Side-chain replacements in a nanobody against a DUF952 domain protein

The starting design was a 112-residue nanobody, modelled with all three CDRs and part of its framework against a DUF952 domain protein from Basidiomycota. All structures and binding changes described here were computed, and none was measured in the laboratory.

Target sequence: MSEKQPAPSTINYVYKIVTASSVNPRYTFPRPIPASHVFALSELEANDGFIHLSTAGQLSGTLNRFFKDDPQVVLLKCDYKRLSGWKVVKWEPASNGANFPHLYAQLEGENVESFKDLVKGQGETSWDAALQRARQEGWLQD

Starting nanobody: EVQLVESGGGLVQAGGSLRLSCVASGITVSDRTLAWYRQPPGNERDWVATIVRERTFYADSVKGRFTVSRDNAKNTLYLQMNSLEPEDTATYYCWDMRSNIWGQGTLVTVSS

This is the structural model for those sequences.
């Protein structure tokens, strides 16, 4: 078993990237989100056996690699300390060696502090500008 | 339909050992993230151990004393519990992450 690094002490939030319902209606969720709502696993998550989460700094790489052609996604913002205090979160290396937070539990509405529809602007070839706007608004936080 | 059925609970003296079984149907245990949780009397359900593929994880309170494993031929998840303490007294549940299905539980009572 590989040795895992703990999360940096400055991490306050982790994020779940959800495919927009306009892209795939399987991922529709009620708004406002009921506390008991269980978010659907992606096919990748069902196969991997855990939910993929990202820090704010990891979102760019993940979005640009796996959601490149999506016009929008939804980001679910979770308080890391509260989430990891009740549910199993392990920081595990991806194929590139960087550690990502993996959730070994269902993600529920009570775990989500807020959400944002993240939309690429016309002509934008990556998610970087959309993420920068979310940071400038003060919503996307470390 | 996914069903998980725990067994093997009982009364055991402190320092003793017990092996719990969780027989699964409707899933293949080798393909799943499976976990043991426990609920002490009057308390919330606590995570105990998780197995996924070749990896196992344990709560700090049971590390070194409990071992999670599975027998793919019998489609069964196990929890080997050694060096039992009165604080291990609880109803033990197995859980399949993908289906979010819980078993009915099996009671373990550790007497001092």
């Amino acid at each position: 078993m590989s040795e895992k690094q703990p999360a940096p002490s400055t991490i306050n939030y982790v994020y779940k990237i959800v495919t927009a319902s306009s892209v795939n209606p399987r991922y529709t969720f009620p708004r406002p989100i009921p506390a008991s709502h269980v978010f659907a696993l992606s096919e990748l998550e069902a196969n991997d056996g855990f939910i993929h989460l990202s820090t704010a700094g990891q979102l760019s790489g993940t979005l640009n690699r796996f959601f490149k052609d999506d016009p929008q996604v939804v980001l679910l913002k979770c308080d890391y300390k509260r989430l990891s205090g009740w549910k199993v979160v392990k920081w595990e290396p991806a194929s590139n060696g960087a550690n990502f937070p993996h959730l070994y539990a269902q993600l529920e509405g009570e775990n989500v502090e807020s959400f944002k529809d993240l939309v690429k602007g016309q002509g934008e070839t990556s998610w970087d500008a959309a993420l920068q706007r979310a940071r400038q608004e003060g919503w996307l936080q470390d | 339909e996914v069903q998980l059925v725990e067994s093997g609970g009982g009364l055991v003296q402190a320092g003793g050992s017990l092996r719990l079984s969780c027989v699964a149907s409707g899933i293949t245990v080798s393909d799943r993230t499976l976990a043991w949780y426990r609920q002490p009397p009057g308390n919330e359900r606590d995570w105990v151990a998780t197995i996924v593929r070749e990896r196992t994880f344990y709560a700090d309170s049971v590390k070194g004393r409990f071992t999670v494993s599975r027998d793919n031929a019998k489609n069964t998840l196990y929890l080997q519990m050694n060096s039992l303490e009165p604080e291990d007294t609880a109803t033990y549940y197995c859980w399949d992450m993908r289906s979010n299905i819980w078993g009915q539980g099996t009671l373990v009572t550790v007497s001092s």

Residues are numbered sequentially along each chain, without an antibody scheme. In CDR3, Met97 lay against target Gly49, Phe50, Ile51, Tyr104 and Ala105, while Trp95, Arg98 and Asn100 touched target Ala105, Ala46 and Gln106, respectively. Thr33 of CDR1 met target Gly49. In CDR2, Val52 and Phe57 shared target Tyr104, Arg53 hydrogen-bonded to the backbone of target Asn47, and Arg55 formed a salt bridge with target Glu92. Framework residues Glu44 and Trp47 rested on target Trp86 and Val88.

1. The first round, F57V in CDR2, made predicted binding much weaker than for the starting design. Phe57 had lain against target Lys90 and Tyr104, and the variant could not be placed reliably. Valine is hydrophobic too, but probably lacked the ring's reach and flat face.

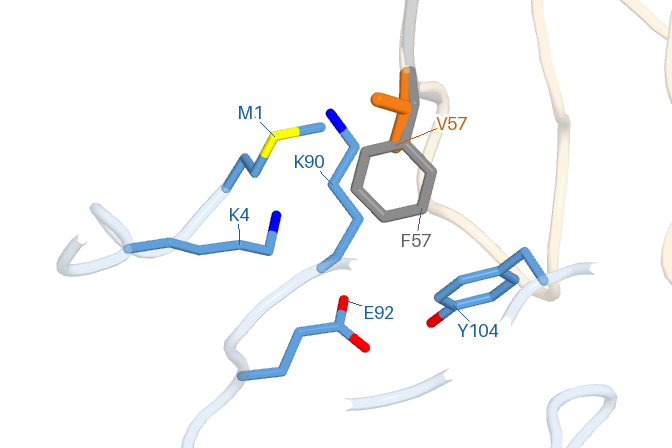
F57V overlaid on the earlier pose, with the old side chain gray, the new one orange and target residues, including Lys90 and Tyr104, blue. Only one of the repeated predictions is pictured each time, with dashes for its possible hydrogen bonds; only those that persist from model to model count as bonds in the text.

2. With N100T in CDR3, the modelled interaction became far weaker. Asn100 had rested against target Gln106, and no dependable binding geometry emerged for threonine. Although also polar, threonine branches close to the backbone and may have fitted poorly.

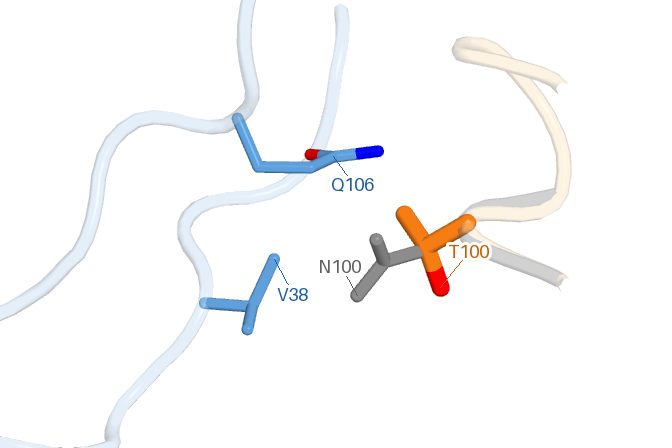
N100T overlaid on the earlier pose, beside target Val38 and Gln106.

3. The CDR3 replacement W95F greatly weakened predicted binding. Trp95 had covered target Ala105, whereas the variant's position was uncertain. The smaller ring may have supplied too little surface, suggesting that aromatic character alone was insufficient.

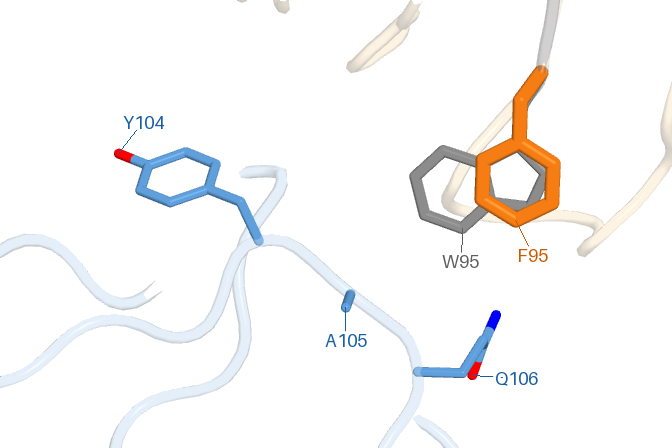
W95F superposed on the earlier pose, with target Tyr104, Ala105 and Gln106.

4. F57S gave a much weaker modelled interaction, with no trustworthy pose. A small, polar serine presumably could not replace the ring's packing against target Tyr104 and the long side chain of Lys90.

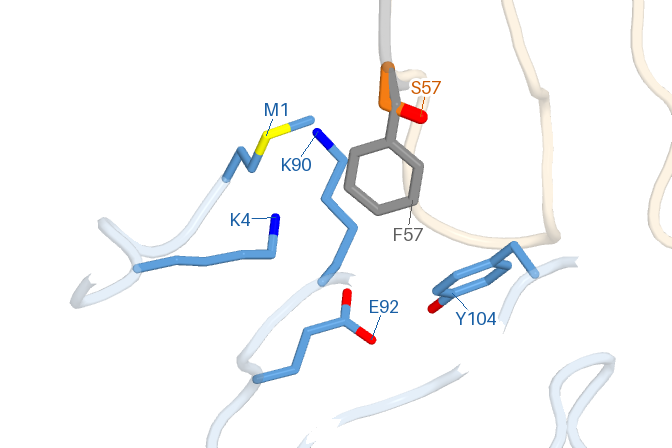
F57S on the earlier pose, near target Lys90, Glu92 and Tyr104.

5. After F57T, predicted binding was far weaker, and the complex was again poorly defined. Threonine resembles valine in shape and serine in chemistry, so the shared result pointed to loss of the ring beside target Lys90 and Tyr104.

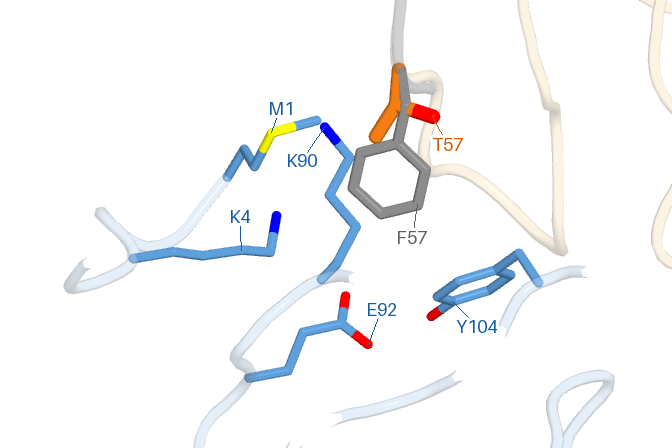
F57T overlaid on the earlier pose, with target Lys90, Glu92 and Tyr104.

6. T56V in CDR2 made predicted binding stronger, and this variant became the current lead. Neither threonine nor valine kept a consistent contact with the target, so the contacts do not explain the gain. Exchanging a hydroxyl for a methyl group might have influenced the loop between binder Arg55 and Phe57.

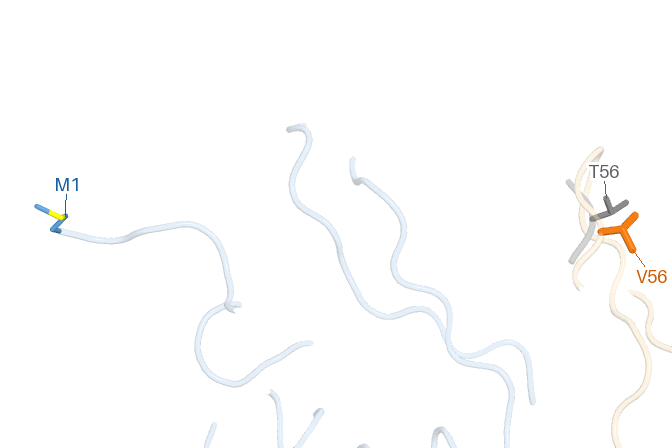
T56V shown with target Met1.

7. N100S, made on the T56V background, weakened the modelled interaction. Serine only grazed target Gln106, against which asparagine had packed, probably because it is shorter. Binder Glu44 regained the contact with target Trp86 seen in the starting design, but the current lead was kept.

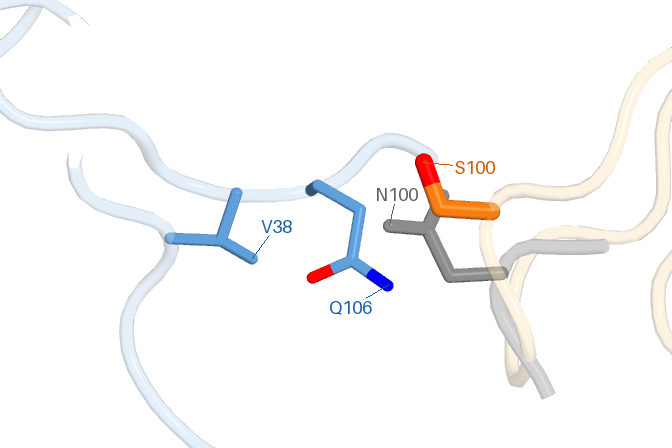
N100S beside target Val38 and Gln106.

8. R98I in CDR3 left predicted binding much weaker than that of the current lead. Arg98 had leaned on target Ala46, and the variant had no reliable placement. A branched hydrocarbon may have suited this helical patch less well than a flexible chain with a charged tip.

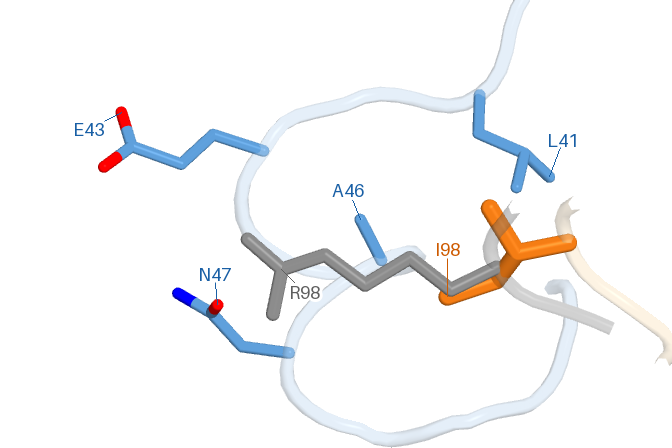
R98I with target Leu41, Glu43, Ala46 and Asn47.

9. The modelled interaction got far weaker with T33Y in CDR1. Thr33 had sat against target Gly49 and hydrogen-bonded to its backbone. No convincing arrangement was found for tyrosine, whose ring was probably too bulky for so close an approach to the main chain.

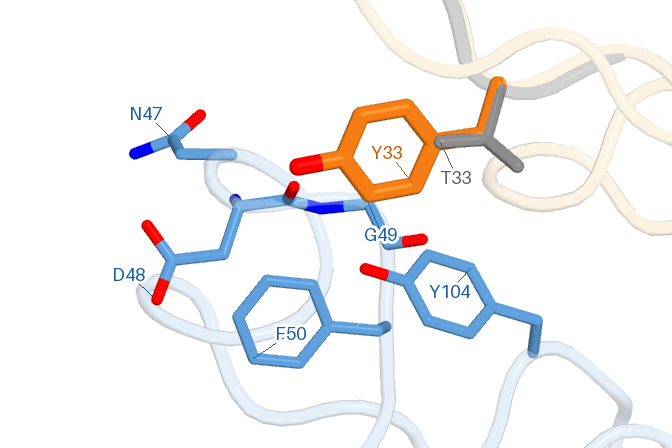
T33Y superposed on the earlier pose, near target Asp48, Gly49 and Phe50.

10. F57E sharply weakened predicted binding and left the nanobody's placement in doubt. Glutamate could in principle pair with target Lys90, but it removed the ring that met Lys90 and Tyr104 and may have brought a like charge near target Glu92.

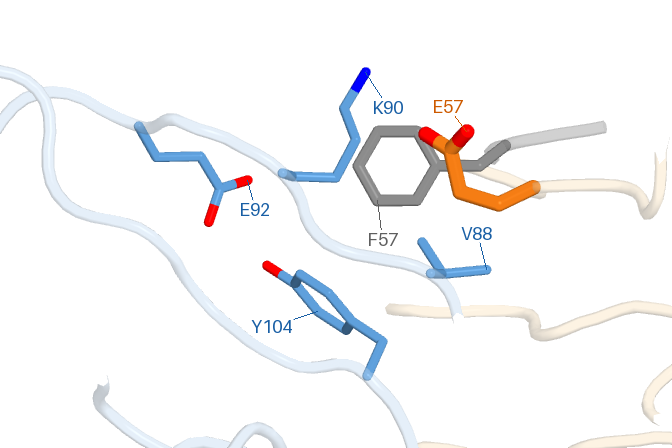
F57E among target Val88, Lys90, Glu92 and Tyr104.

11. With M97F in CDR3, the modelled interaction became much stronger. Phenylalanine kept methionine's contacts with target Gly49, Phe50, Ile51, Tyr104 and Ala105, retained the hydrogen bond from its own backbone to target Gln106, and also reached target Leu41. The broad, rigid ring appeared to fill this largely hydrophobic site more completely. The current lead now carried T56V+M97F.

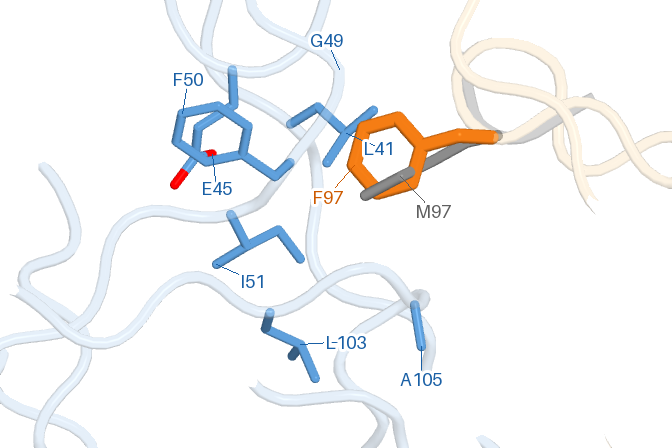
M97F among target Leu41, Gly49, Phe50, Ile51 and Ala105.

12. V52F in CDR2 gave weaker predicted binding than the new lead. Valine had touched target Tyr104, whereas phenylalanine lay against target Asp48. The larger group seemed to have traded a suitable aromatic partner for a charged one.

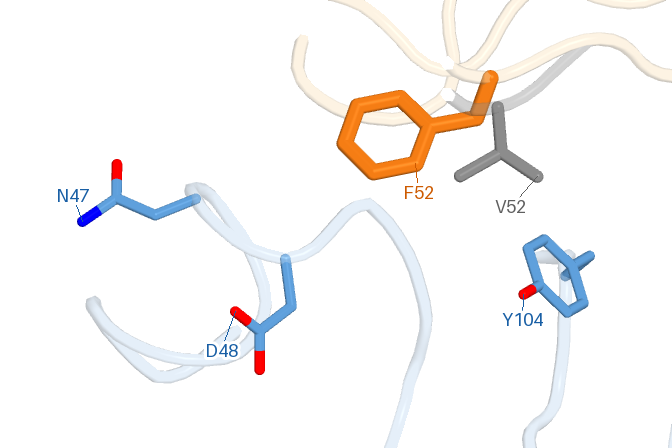
V52F with target Asn47, Asp48 and Tyr104.

13. V52Y made the modelled interaction far weaker. Tyrosine nevertheless preserved the contact with target Tyr104, added packing on Asp48 and Phe50, and hydrogen-bonded to the Asp48 backbone, while binder Arg55 gained packing on target Glu92. These contacts do not account for the loss, although crowding by a large ring would fit both replacements of Val52.

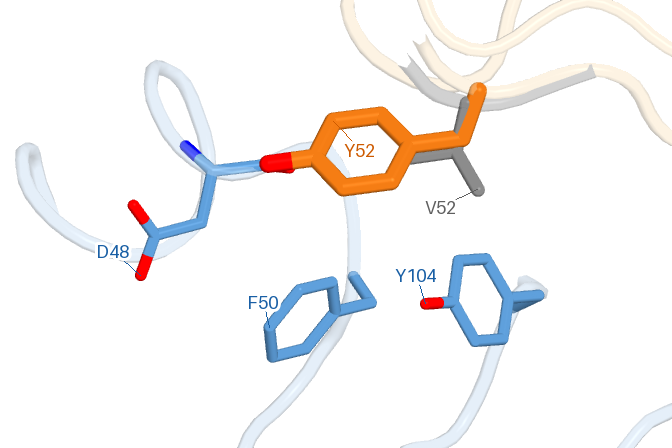
V52Y with target Asp48, Phe50 and Tyr104.

14. Predicted binding was much weaker after F97R, and no credible pose remained. Phe97 had occupied the site lined by target Leu41, Phe50, Ile51 and their neighbours. Burying arginine's charge among these nonpolar groups was probably costly.

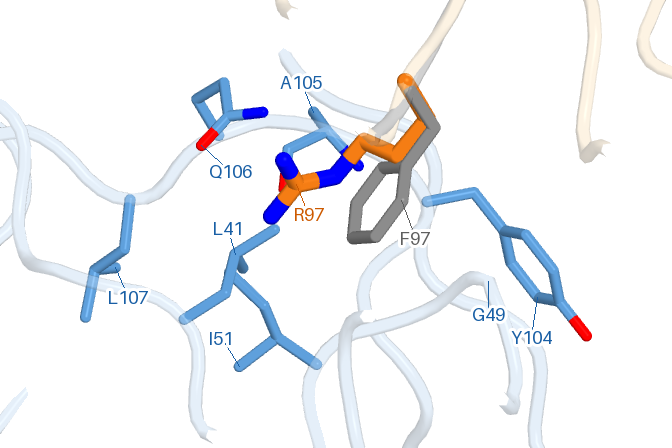
F97R on the earlier pose, near target Leu41, Ile51, Tyr104 and Ala105.

15. N100Q greatly weakened the modelled interaction. Glutamine still touched target Gln106 and added a hydrogen bond to it, but binder Phe97 lost its packing on target Tyr104 and Ala105 and its backbone hydrogen bond to Gln106. The extra methylene may have shifted CDR3, gaining a local bond at the expense of a more valuable fit.

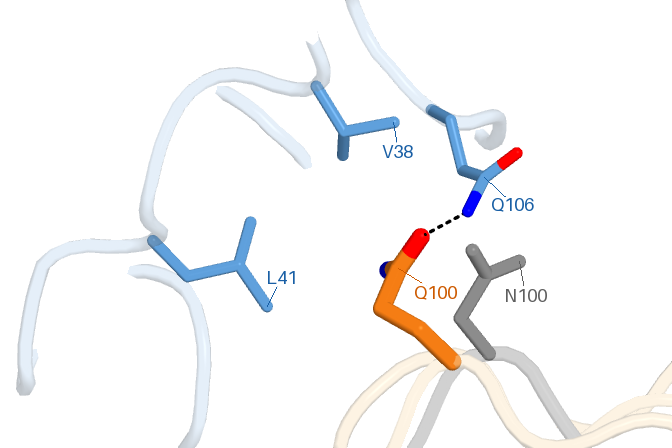
N100Q beside target Val38, Leu41 and Gln106.

16. F57Y left predicted binding essentially unchanged, and the current lead was retained. Tyrosine maintained the contacts with target Lys90 and Tyr104, also touched target Lys4 and Glu92, and hydrogen-bonded to Glu92. The ring therefore seemed to be what mattered, with no clear net benefit from the hydroxyl.

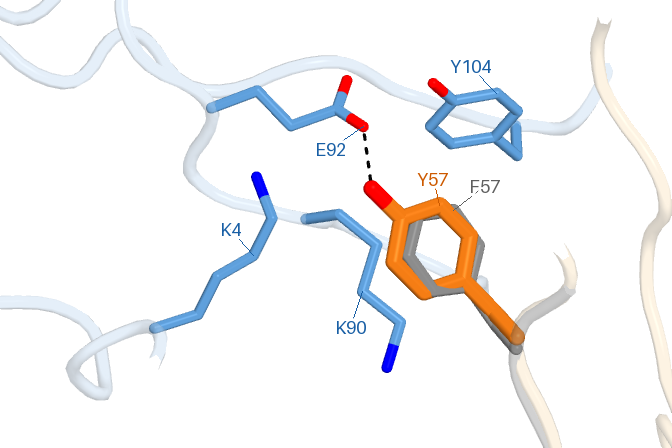
F57Y with target Lys4, Lys90, Glu92 and Tyr104.

The best design overall was T56V+M97F, which had a confidently modelled interface and much stronger predicted binding than the starting nanobody.

Final sequence: EVQLVESGGGLVQAGGSLRLSCVASGITVSDRTLAWYRQPPGNERDWVATIVRERVFYADSVKGRFTVSRDNAKNTLYLQMNSLEPEDTATYYCWDFRSNIWGQGTLVTVSS

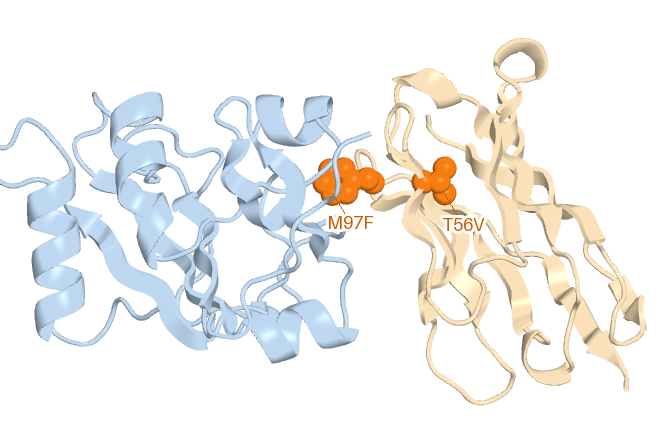
The whole final complex, with the target pale blue, the nanobody pale orange and the side chains of T56V+M97F as orange spheres.

For this target, the predictions favored a large hydrophobic side chain at binder position 97, set among target Leu41, Phe50, Ile51, Tyr104 and Ala105, with phenylalanine preferred to methionine. They also favored an aromatic ring at position 57, either phenylalanine or tyrosine, against target Lys90 and Tyr104. Compact residues did best at binder positions 33 (threonine) and 52 (valine), and valine was preferred at 56 despite having no steady contact. In CDR3, Trp95, Arg98 and Asn100 each outperformed the alternatives tried. The final model also had salt bridges from binder Arg53 and Arg55 to target Asp48 and Glu92, and binder Trp47 against target Val88, although no round tested their importance.

The predictions argued against small or acidic residues at binder position 57, arginine at 97, bulky rings at 33 or 52, a smaller ring at 95, isoleucine at 98, and changes of length or branching at 100. Added hydrogen bonds at positions 52, 57 and 100 brought no stronger predicted binding, which suggests that the fit of a side chain mattered more than an extra polar contact.